Fifteen substitution trials on an antibody Fv against a fibronectin type III domain

The target is a fibronectin type III domain-containing protein from Natrinema zhouii, possibly a single domain of it.

Target sequence: MNDNNSEGEFTLHRDGSQIATLDFSETQYTDTGTTADGEKYDYTLERDTGDATASSGVSSAMTELPAPTSLSADAVSTTEVDLSWTATHNNGDTRVEYRESDAGSWTTFSTISRNTEAETVTGLLNGEQYDARVVAQTDHTETEDQ

Starting antibody Fv, heavy chain (HC) and light chain (LC): VH: QVQLQESGPGLVKPSETLSLTCTVSGGSINIGTNPLGWIRQPPGKGLEWIGSIGFTGRTSYNPSLKSRVTISVDTSKNQFSLKMNSMTAADTAVYYCARYGDNDGGVISVYDSRYFDYWGQGTLVTVSS VL: QSALTQPPSVSGAPGQRVAISCTGSSANIGVYGRVHWYQQLPRTAPKLLIYGTNKRPSGVPDRFSGSQSGTSASLVITGLQPEDEADYFCQSFDRSLFADVFGTGTKVTVL

The two are predicted to dock like this:
Amino acid sequence: MNDNNSEGEFTLHRDGSQIATLDFSETQYTDTGTTADGEKYDYTLERDTGDATASSGVSSAMTELPAPTSLSADAVSTTEVDLSWTATHNNGDTRVEYRESDAGSWTTFSTISRNTEAETVTGLLNGEQYDARVVAQTDHTETEDQ
Amino acid sequence: QVQLQESGPGLVKPSETLSLTCTVSGGSINIGTNPLGWIRQPPGKGLEWIGSIGFTGRTSYNPSLKSRVTISVDTSKNQFSLKMNSMTAADTAVYYCARYGDNDGGVISVYDSRYFDYWGQGTLVTVSS
Amino acid sequence: QSALTQPPSVSGAPGQRVAISCTGSSANIGVYGRVHWYQQLPRTAPKLLIYGTNKRPSGVPDRFSGSQSGTSASLVITGLQPEDEADYFCQSFDRSLFADVFGTGTKVTVL
């Protein structure tokens, strides 16, 4: 332990649990222990000089949420479309959405397990044009393929 | 890169059943990520869509051929097949397998992805005694 | 009876502009019917040239462009090159037939 590198040490906490000890000269830290996609983590620094302990305010960061990829569609009747995609995220779930092609907003058809890679959208109207998309989501963020 | 290769007999007798197989390589596993189709072209003439099979195994057929065409998939071999019964001289053509294209970005317009981005080289099938 | 009709042939000198029409109906070209184009060189398989009416796949030169108006579509080749001599086919989905349909084909000749 470097006991005189600066005026003591910081302990870095993630969601209340210590993950590292830093000296005062360190100005950044990369947290490689966060493996959940699209998840928010709260960080605090605690300084202990032997006489007192002080804590920083909470600083938050969010891991990336990979979007589903390779969306394909097969119109199997005038009222049904089979969708297929590659699931990419390890946290949260997947939302399947559709809209009439001129609409400004999306309708949720279903919310399904993150590991599911297919869905059949039903109840479409004959003669209308529809768009579809697949959205990865967590409690904190959401993404769709660009 | 995705590659498609047709295989099967080049000569079929009248009234017999044509059976062709298309092997997909270099692409997604199990053929089940993009719909697949069969198209034919009589010598010196235009293209005719025969039918398609989607990633759930559901099929669509050209109404003019529907009564005698079956398309099927074998995901374990990454292959799909065409059977066409009651062959006549009018069915002499180059037969192509092809893959329907991906969407353009993360949003798919339901009918706009019905184009063919990869084609096999084609196989000539002659119907003759 | 083809659902999509094209002129049998068009021609131009190198460097010129040629246009190929594809005439359909409200069942296959229109607000909800997009048109795709294929180039077929002699004794080869068709190759995707334009999809979604006006989009070029990677590797297709920008001298190829597509457009759509009403129940018709057009492929335009600017700066015509000798290697553009080929057959060209349009294609769309026909919602009345529930079938993919190809145009009658157009031979482009470079003079």
């Amino acid at each position: 332990m470097n006991d005189n590198n600066s005026e003591g040490e910081f302990t870095l906490h993630r969601d209340g649990s210590q993950i590292a000890t830093l000296d005062f000269s360190e100005t950044q830290y990369t947290d490689t222990g966060t493996t959940a996609d699209g998840e928010k983590y709260d960080y605090t620094l605690e300084r202990d000089t032997g006489d007192a302990t002080a804590s920083s305010g909470v600083s938050s960061a969010m891991t990336e949420l990979p979007a589903p990829t390779s969306l394909s569609a097969d119109a199997v009747s005038t009222t049904e479309v089979d969708l297929s995609w590659t699931a990419t995220h390890n946290n949260g779930d997947t939302r399947v959405e559709y809209r009439e092609s001129d609409a400004g907003s999306w309708t949720t058809f279903s919310t399904i397990s993150r590991n599911t890679e297919a869905e059949t959208v039903t109840g479409l109207l004959n003669g209308e044009q529809y768009d579809a998309r697949v959205v990865a989501q967590t409690d904190h963020t959401e993404t769709e393929d660009q | 890169q995705v590659q498609l290769q047709e295989s099967g007999p080049g000569l079929v007798k009248p009234s017999e059943t044509l059976s062709l197989t298309c092997t997909v390589s270099g692409g997604s596993i199990n053929i089940g990520t993009n719909p697949l189709g069969w198209i034919r072209q009589p010598p010196g003439k235009g293209l005719e869509w025969i039918g398609s099979i989607g990633f759930t195994g559901r099929t669509s057929y050209n109404p003019s051929l529907k009564s005698r065409v079956t398309i099927s998939v074998d995901t374990s071999k990454n292959q799909f097949s065409l059977k066409m019964n009651s062959m006549t001289a009018a069915d002499t053509a180059v037969y192509y397998c092809a893959r329907y294209g991906d969407n353009d970005g993360g949003v798919i317009s339901v009918y706009d992805s019905r184009y063919f981005d990869y084609w096999g080289q084609g196989t000539l099938v002659t119907v003759s005694s | 009876q083809s659902a999509l009709t094209q002129p049998p042939s068009v021609s131009g000198a190198p460097g010129q502009r040629v246009a190929i029409s594809c005439t359909g109906s409200s069942a296959n070209i229109g607000v909800y019917g997009r048109v795709h184009w294929y180039q077929q060189l002699p004794r080869t398989a068709p190759k995707l040239l334009i999809y979604g009416t006006n989009k070029r796949p990677s590797g297709v030169p920008d001298r190829f462009s597509g457009s759509q108006s009403g129940t018709s579509a057009s492929l335009v080749i600017t700066g015509l090159q000798p290697e553009d001599e080929a057959d060209y086919f349009c294609q769309s989905f026909d919602r009345s037939l529930f079938a993919d349909v190809f145009g009658t084909g157009t031979k482009v000749t470079v003079l």

Both the structures and the binding outcomes described here came from a structure prediction model; none was measured.

The first mutant carried leucine in place of LC Phe98, in the third light-chain loop, CDR-L3 (residues are numbered sequentially along each chain). Against the starting design, which served as the first reference, it showed a large predicted loss. Phe98 had packed against target Ala75, Val76, Ser77 and Thr78, and the model found no reliable placement for the leucine mutant. Leucine is also hydrophobic, so the flat aromatic ring was probably what mattered. The reference was unchanged.

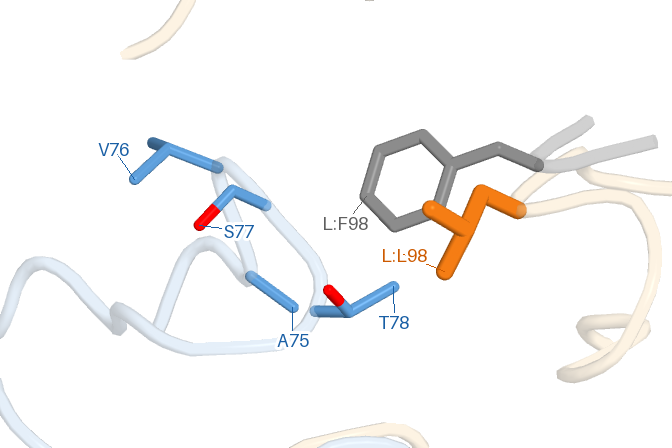
Leucine in place of LC Phe98, with the old side chain in gray, the new one in orange and target residues Ala75, Val76, Ser77 and Thr78 in blue. These views use one predicted model apiece and draw its polar contacts as dashes; the text counts only contacts that most of the models share.

The second mutant had serine in place of HC Ile108, in CDR-H3. The predicted loss was again large, and the reference stood. Ile108 had packed on target Leu71, Ser72, Ala73 and Ala132, while its backbone hydrogen-bonded to the backbone of Ala132. With serine, the model could not settle on a bound arrangement. A small polar side chain probably made a poor substitute for a hydrophobic one beside leucine and alanine.

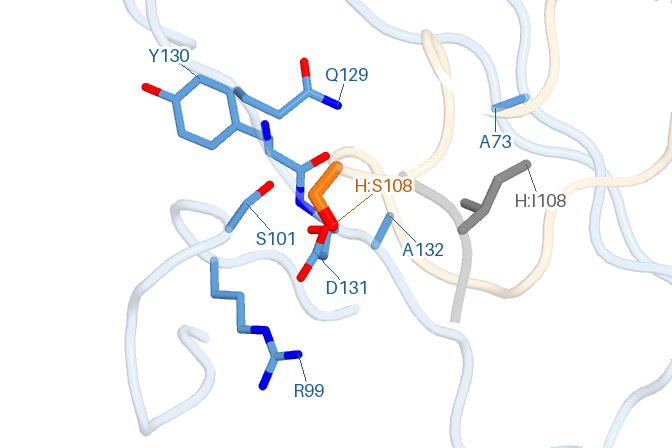
Serine in place of HC Ile108, laid onto the earlier design's pose, near target Ala73, Tyr130, Asp131 and Ala132.

The third mutant combined two substitutions: glutamate in place of HC Val110 in CDR-H3, and alanine in place of LC Phe98. Together they brought a large predicted loss, and the mutant was set aside. Val110 had packed on target Val81 and Tyr130 and paired backbone to backbone with Tyr130; Phe98 had covered Ala75 to Thr78. Neither contact set could be traced with confidence in the mutant. A negative charge beside Val81 and the loss of an aromatic ring both plausibly hurt, but the pair does not show how much each contributed.

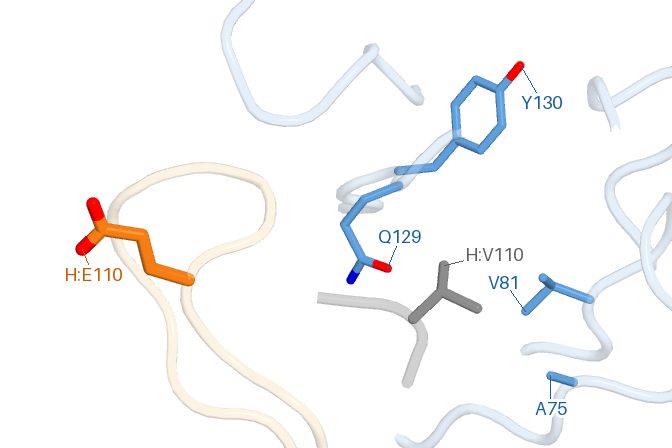
Glutamate in place of HC Val110, laid onto the earlier design's pose, with target Ala75, Val81, Gln129 and Tyr130.

The fourth mutant placed alanine at two CDR-H3 positions, in place of HC Gly105 and in place of HC Ser109. It gave a predicted loss, though a less severe one than those before it, and was not kept. Gly105 had only grazed target Asp145 and Gln146, and Ala105 still touched Gln146 lightly. Ser109 had hydrogen-bonded to Asp131; Ala109, which has no hydroxyl, merely brushed Tyr130 and Asp131. The missing hydrogen bond may have contributed, but the two changes were not tested apart.

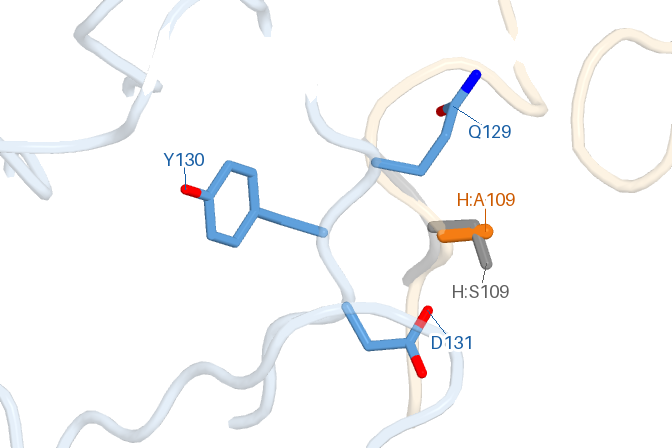
Alanine in place of HC Ser109, with target Gln129, Tyr130 and Asp131.

The fifth mutant paired histidine in place of HC Asn34, in CDR-H1, with leucine in place of HC Ile108. The outcome was a predicted loss, so the reference held. Asn34 had made only slight contact with target Ser72, whereas Ile108 had sat against Leu71, Ser72, Ala73 and Ala132. The model gave no dependable position for either new side chain. Leucine matches isoleucine in size and hydrophobicity but branches differently, so shape may have mattered here; the histidine could equally have been responsible.

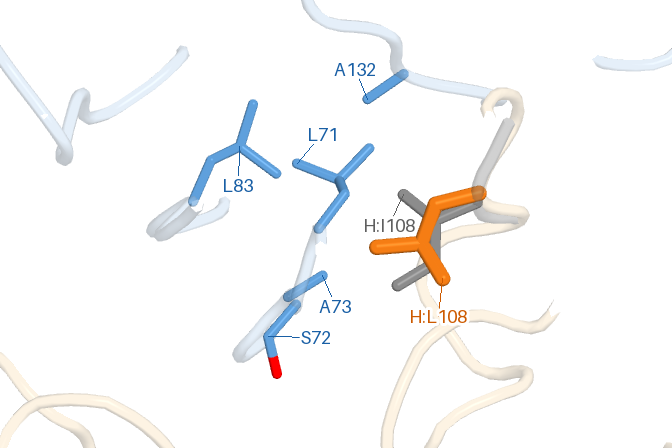
Leucine in place of HC Ile108, with target Leu71, Ser72, Ala73, Leu83 and Ala132.

The sixth mutant joined lysine in place of HC Gly32, in CDR-H1, to phenylalanine in place of HC Tyr111, in CDR-H3. It showed a predicted gain and became the new reference. Gly32 had made no steady contact with the target, and Lys32 touched Ser84 only lightly. Tyr111 had packed on Ala75; Phe111 packed on Ala75, Thr78 and Gln129. The gain came even though HC Ser109 lost its hydrogen bond to Asp131. The wider packing of the less polar ring is a likely contributor, but the lysine's share remains unknown.

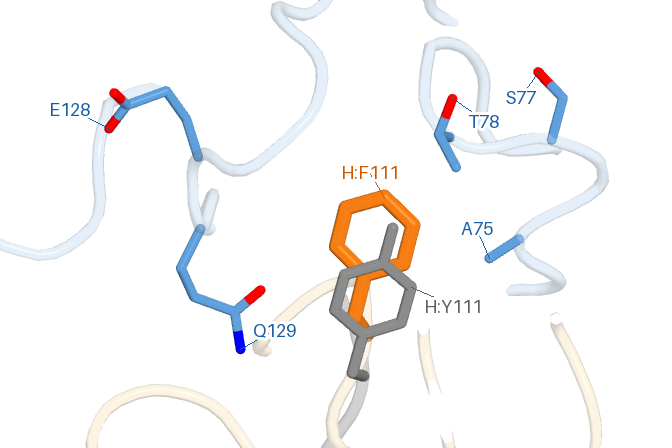
Phenylalanine in place of HC Tyr111, with target Ala75, Ser77, Thr78, Glu128 and Gln129.

The seventh mutant returned to leucine in place of LC Phe98, now alongside Lys32 and Phe111. The predicted loss was large once more, and the reference remained in place. Phe98 still packed on target Ala75, Val76, Ser77 and Thr78 in this background, and the leucine version again lacked a trustworthy bound pose. The need for an aromatic ring therefore seemed not to depend on the two changes already adopted.

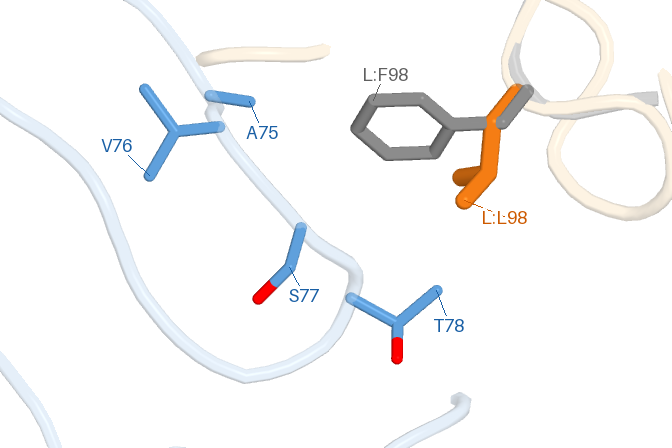
Leucine in place of LC Phe98, laid onto the earlier design's pose, with target Ala75, Val76, Ser77 and Thr78.

The eighth mutant had glycine in place of LC Phe98. This too was a large predicted loss, and the substitution was dropped. Glycine has no side chain with which to replace the ring's packing on target Ala75 through Thr78, and the model could not place the mutant reliably. Losing that hydrophobic surface is the simplest explanation.

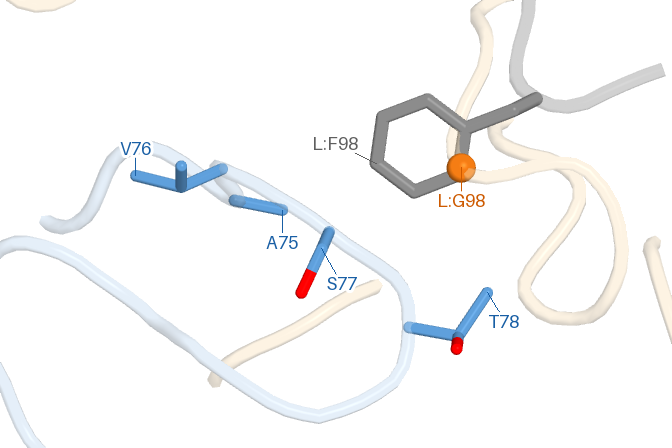
Glycine in place of LC Phe98, with target Ala75, Val76, Ser77 and Thr78.

The ninth mutant put arginine in place of HC Ile108. It suffered a large predicted loss and left the reference as it was. Isoleucine had packed on target Leu71, Ser72, Ala73 and Ala132, and no firm pose emerged for arginine. A long, charged side chain was probably both too big and too polar for a site lined largely by small or hydrophobic residues.

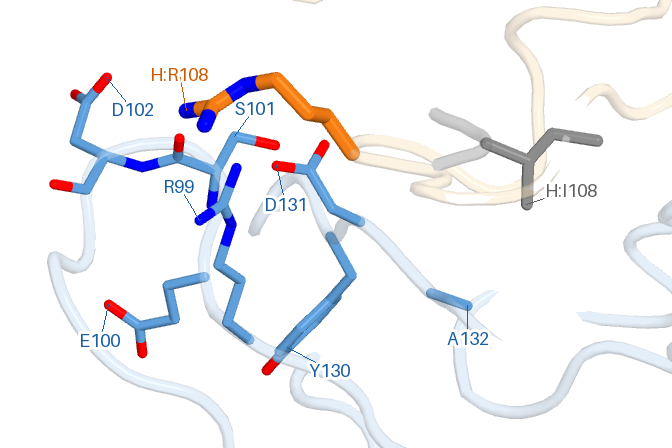
Arginine in place of HC Ile108, laid onto the earlier design's pose, with target Arg99, Glu100, Ser101, Asp102, Tyr130, Asp131 and Ala132.

The tenth mutant carried lysine in place of HC Phe55, in CDR-H2, and proline in place of HC Val107, in CDR-H3. The pair produced a large predicted loss and was rejected. Phe55 had packed broadly, over target Ser72, Ala73, Asp74, Asp82, Leu83 and Ser84, and Val107 had packed on Trp106 and Asp131. Neither replacement could be located with confidence. Lysine might have been drawn to the two aspartates, but it cannot supply an aromatic surface. Proline may have done harm as well, and the trial cannot separate them.

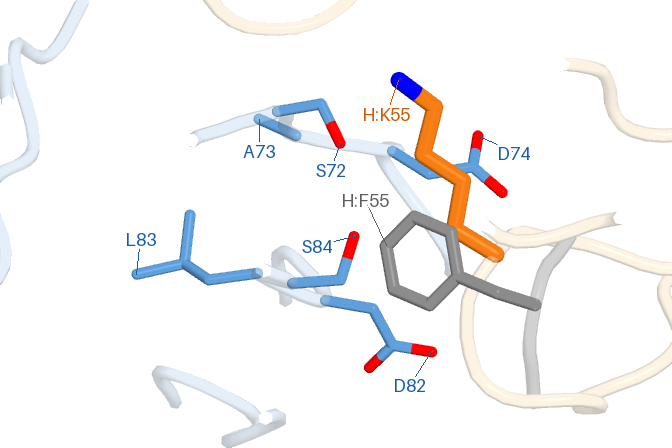
Lysine in place of HC Phe55, with target Ser72, Ala73, Asp74, Asp82, Leu83 and Ser84.

The eleventh mutant had valine in place of HC Ile108. It brought a predicted gain and was adopted as the reference. Val108 kept its packing on target Leu71, Ala73 and Ala132 and the backbone pairing with Ala132, but gave up contact with Ser72. Elsewhere, HC Gly106 lost its backbone hydrogen bond with Asp145. The contacts thus became fewer, and they do not explain the improvement. They show only that a slightly smaller hydrophobic side chain could still fill the site.

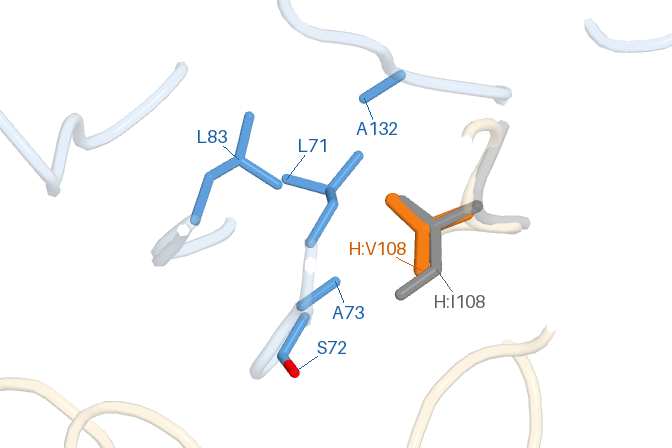
Valine in place of HC Ile108, with target Leu71, Ser72, Ala73, Leu83 and Ala132.

The twelfth mutant placed tyrosine in place of HC Gly105. The result was a large predicted loss, and the reference was retained. Gly105 had touched target Asp145 and Gln146 only in passing, so little direct contact was at stake. The model reached no confident arrangement with tyrosine, whose bulk may simply not have been accommodated there.

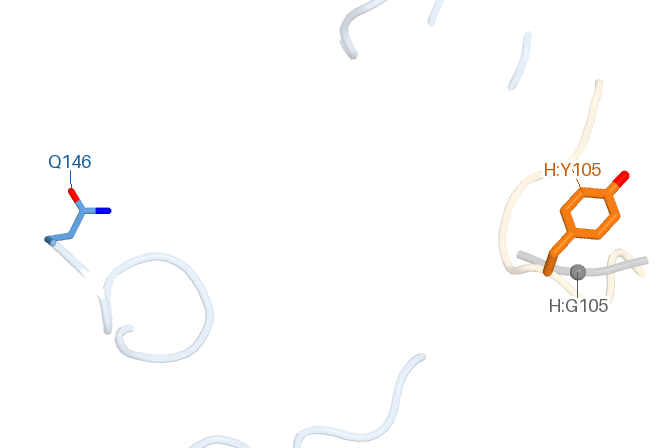
Tyrosine in place of HC Gly105, with target Gln146.

The thirteenth mutant had arginine in place of HC Gly54, in CDR-H2. Its predicted loss was large, and it was not carried forward, although the new side chain made contacts of its own: a hydrogen bond to target Ser72 and packing on Asp74 and Asp82. Gly54 had only skimmed Asp74. The cost appeared next door, where HC Phe55 lost its packing on Asp74, Asp82 and Leu83. The bulky arginine probably displaced a more valuable neighbor.

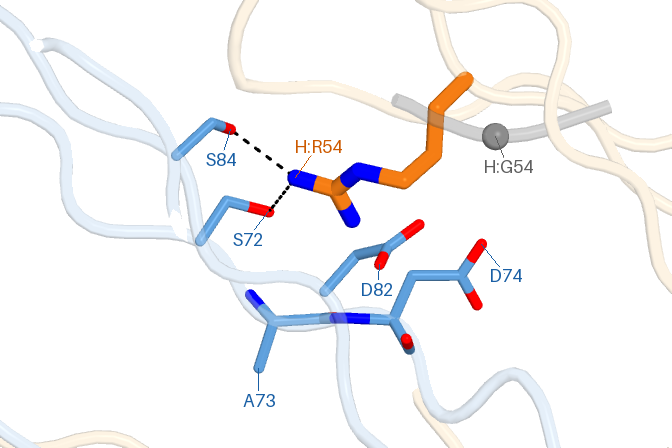
Arginine in place of HC Gly54, with target Ser72, Ala73, Asp74, Asp82 and Ser84.

The fourteenth mutant carried leucine in place of HC Val110. It gave a predicted gain and replaced the reference. Val110 had packed on target Val81 and Tyr130; Leu110 packed on both and also on Asp131 and Ala132. The backbone pairing with Tyr130 survived, while a backbone hydrogen bond to Gln129 did not. HC Asn103 gained a hydrogen bond to the backbone of Leu71, and HC Phe111 now packed on Val81. The larger hydrophobic side chain probably helped by covering more of the surface.

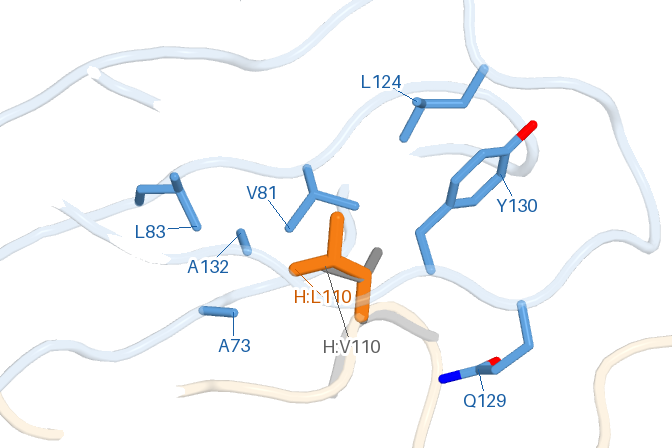
Leucine in place of HC Val110, with target Ala73, Val81, Leu83, Leu124, Gln129, Tyr130 and Ala132.

The fifteenth mutant had lysine in place of HC Arg58, in CDR-H2. It showed a predicted loss, and the reference stayed. Arg58 had packed on target Val76 and formed salt bridges with Glu80 and Asp82. Lys58 kept the packing but neither salt bridge. Positive charge alone was evidently not enough in the model; arginine's broader charged group probably suited the two acids better.

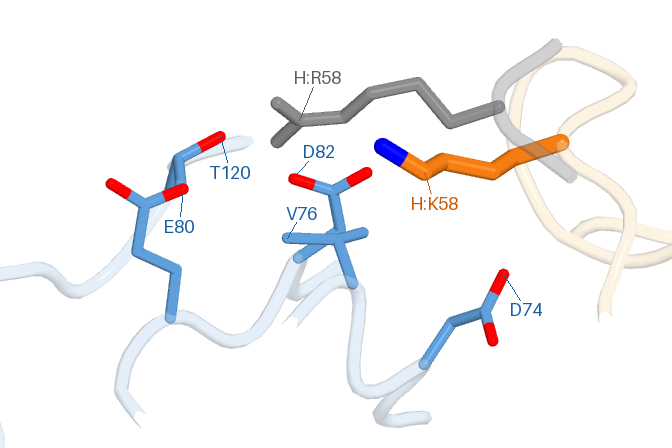
Lysine in place of HC Arg58, with target Asp74, Val76, Glu80, Asp82 and Thr120.

The best design overall was the fourteenth mutant, with Lys32, Val108, Leu110 and Phe111 in the heavy chain and an unchanged light chain. Its binding was predicted to be far better than that of the starting design.

Final antibody Fv, heavy and light chains: VH: QVQLQESGPGLVKPSETLSLTCTVSGGSINIKTNPLGWIRQPPGKGLEWIGSIGFTGRTSYNPSLKSRVTISVDTSKNQFSLKMNSMTAADTAVYYCARYGDNDGGVVSLFDSRYFDYWGQGTLVTVSS VL: QSALTQPPSVSGAPGQRVAISCTGSSANIGVYGRVHWYQQLPRTAPKLLIYGTNKRPSGVPDRFSGSQSGTSASLVITGLQPEDEADYFCQSFDRSLFADVFGTGTKVTVL

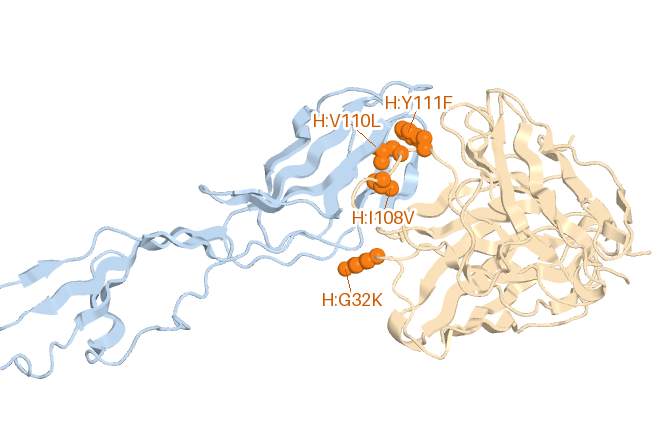
The whole final complex, with the target in pale blue, the binder in pale orange and the side chains that differ from the start as orange spheres.

The predictions favor a binder that lays a hydrophobic CDR-H3 along target Leu71, Ala73, Val81, Tyr130 and Ala132. HC position 108 favored valine, then isoleucine; serine and arginine were poor, and leucine failed only in company with His34. Position 110 favored leucine over valine, while glutamate was tested only in a losing pair. Phenylalanine at 111 looked favorable, though it arrived together with Lys32.

On the light chain, position 98 called for phenylalanine against Ala75 to Thr78, since neither leucine nor glycine could replace it. In CDR-H2, arginine at 58 suited Glu80 and Asp82 better than lysine did. Phe55 appeared worth protecting: crowding it from position 54 accompanied a large predicted loss, although its own replacement was tested only alongside Pro107. Glycine was the best residue tried at 54 and 105, where large side chains are best avoided. Above all, the predictions advise against putting polar or charged groups into the hydrophobic center, and against counting new contacts without checking what the neighbors lose.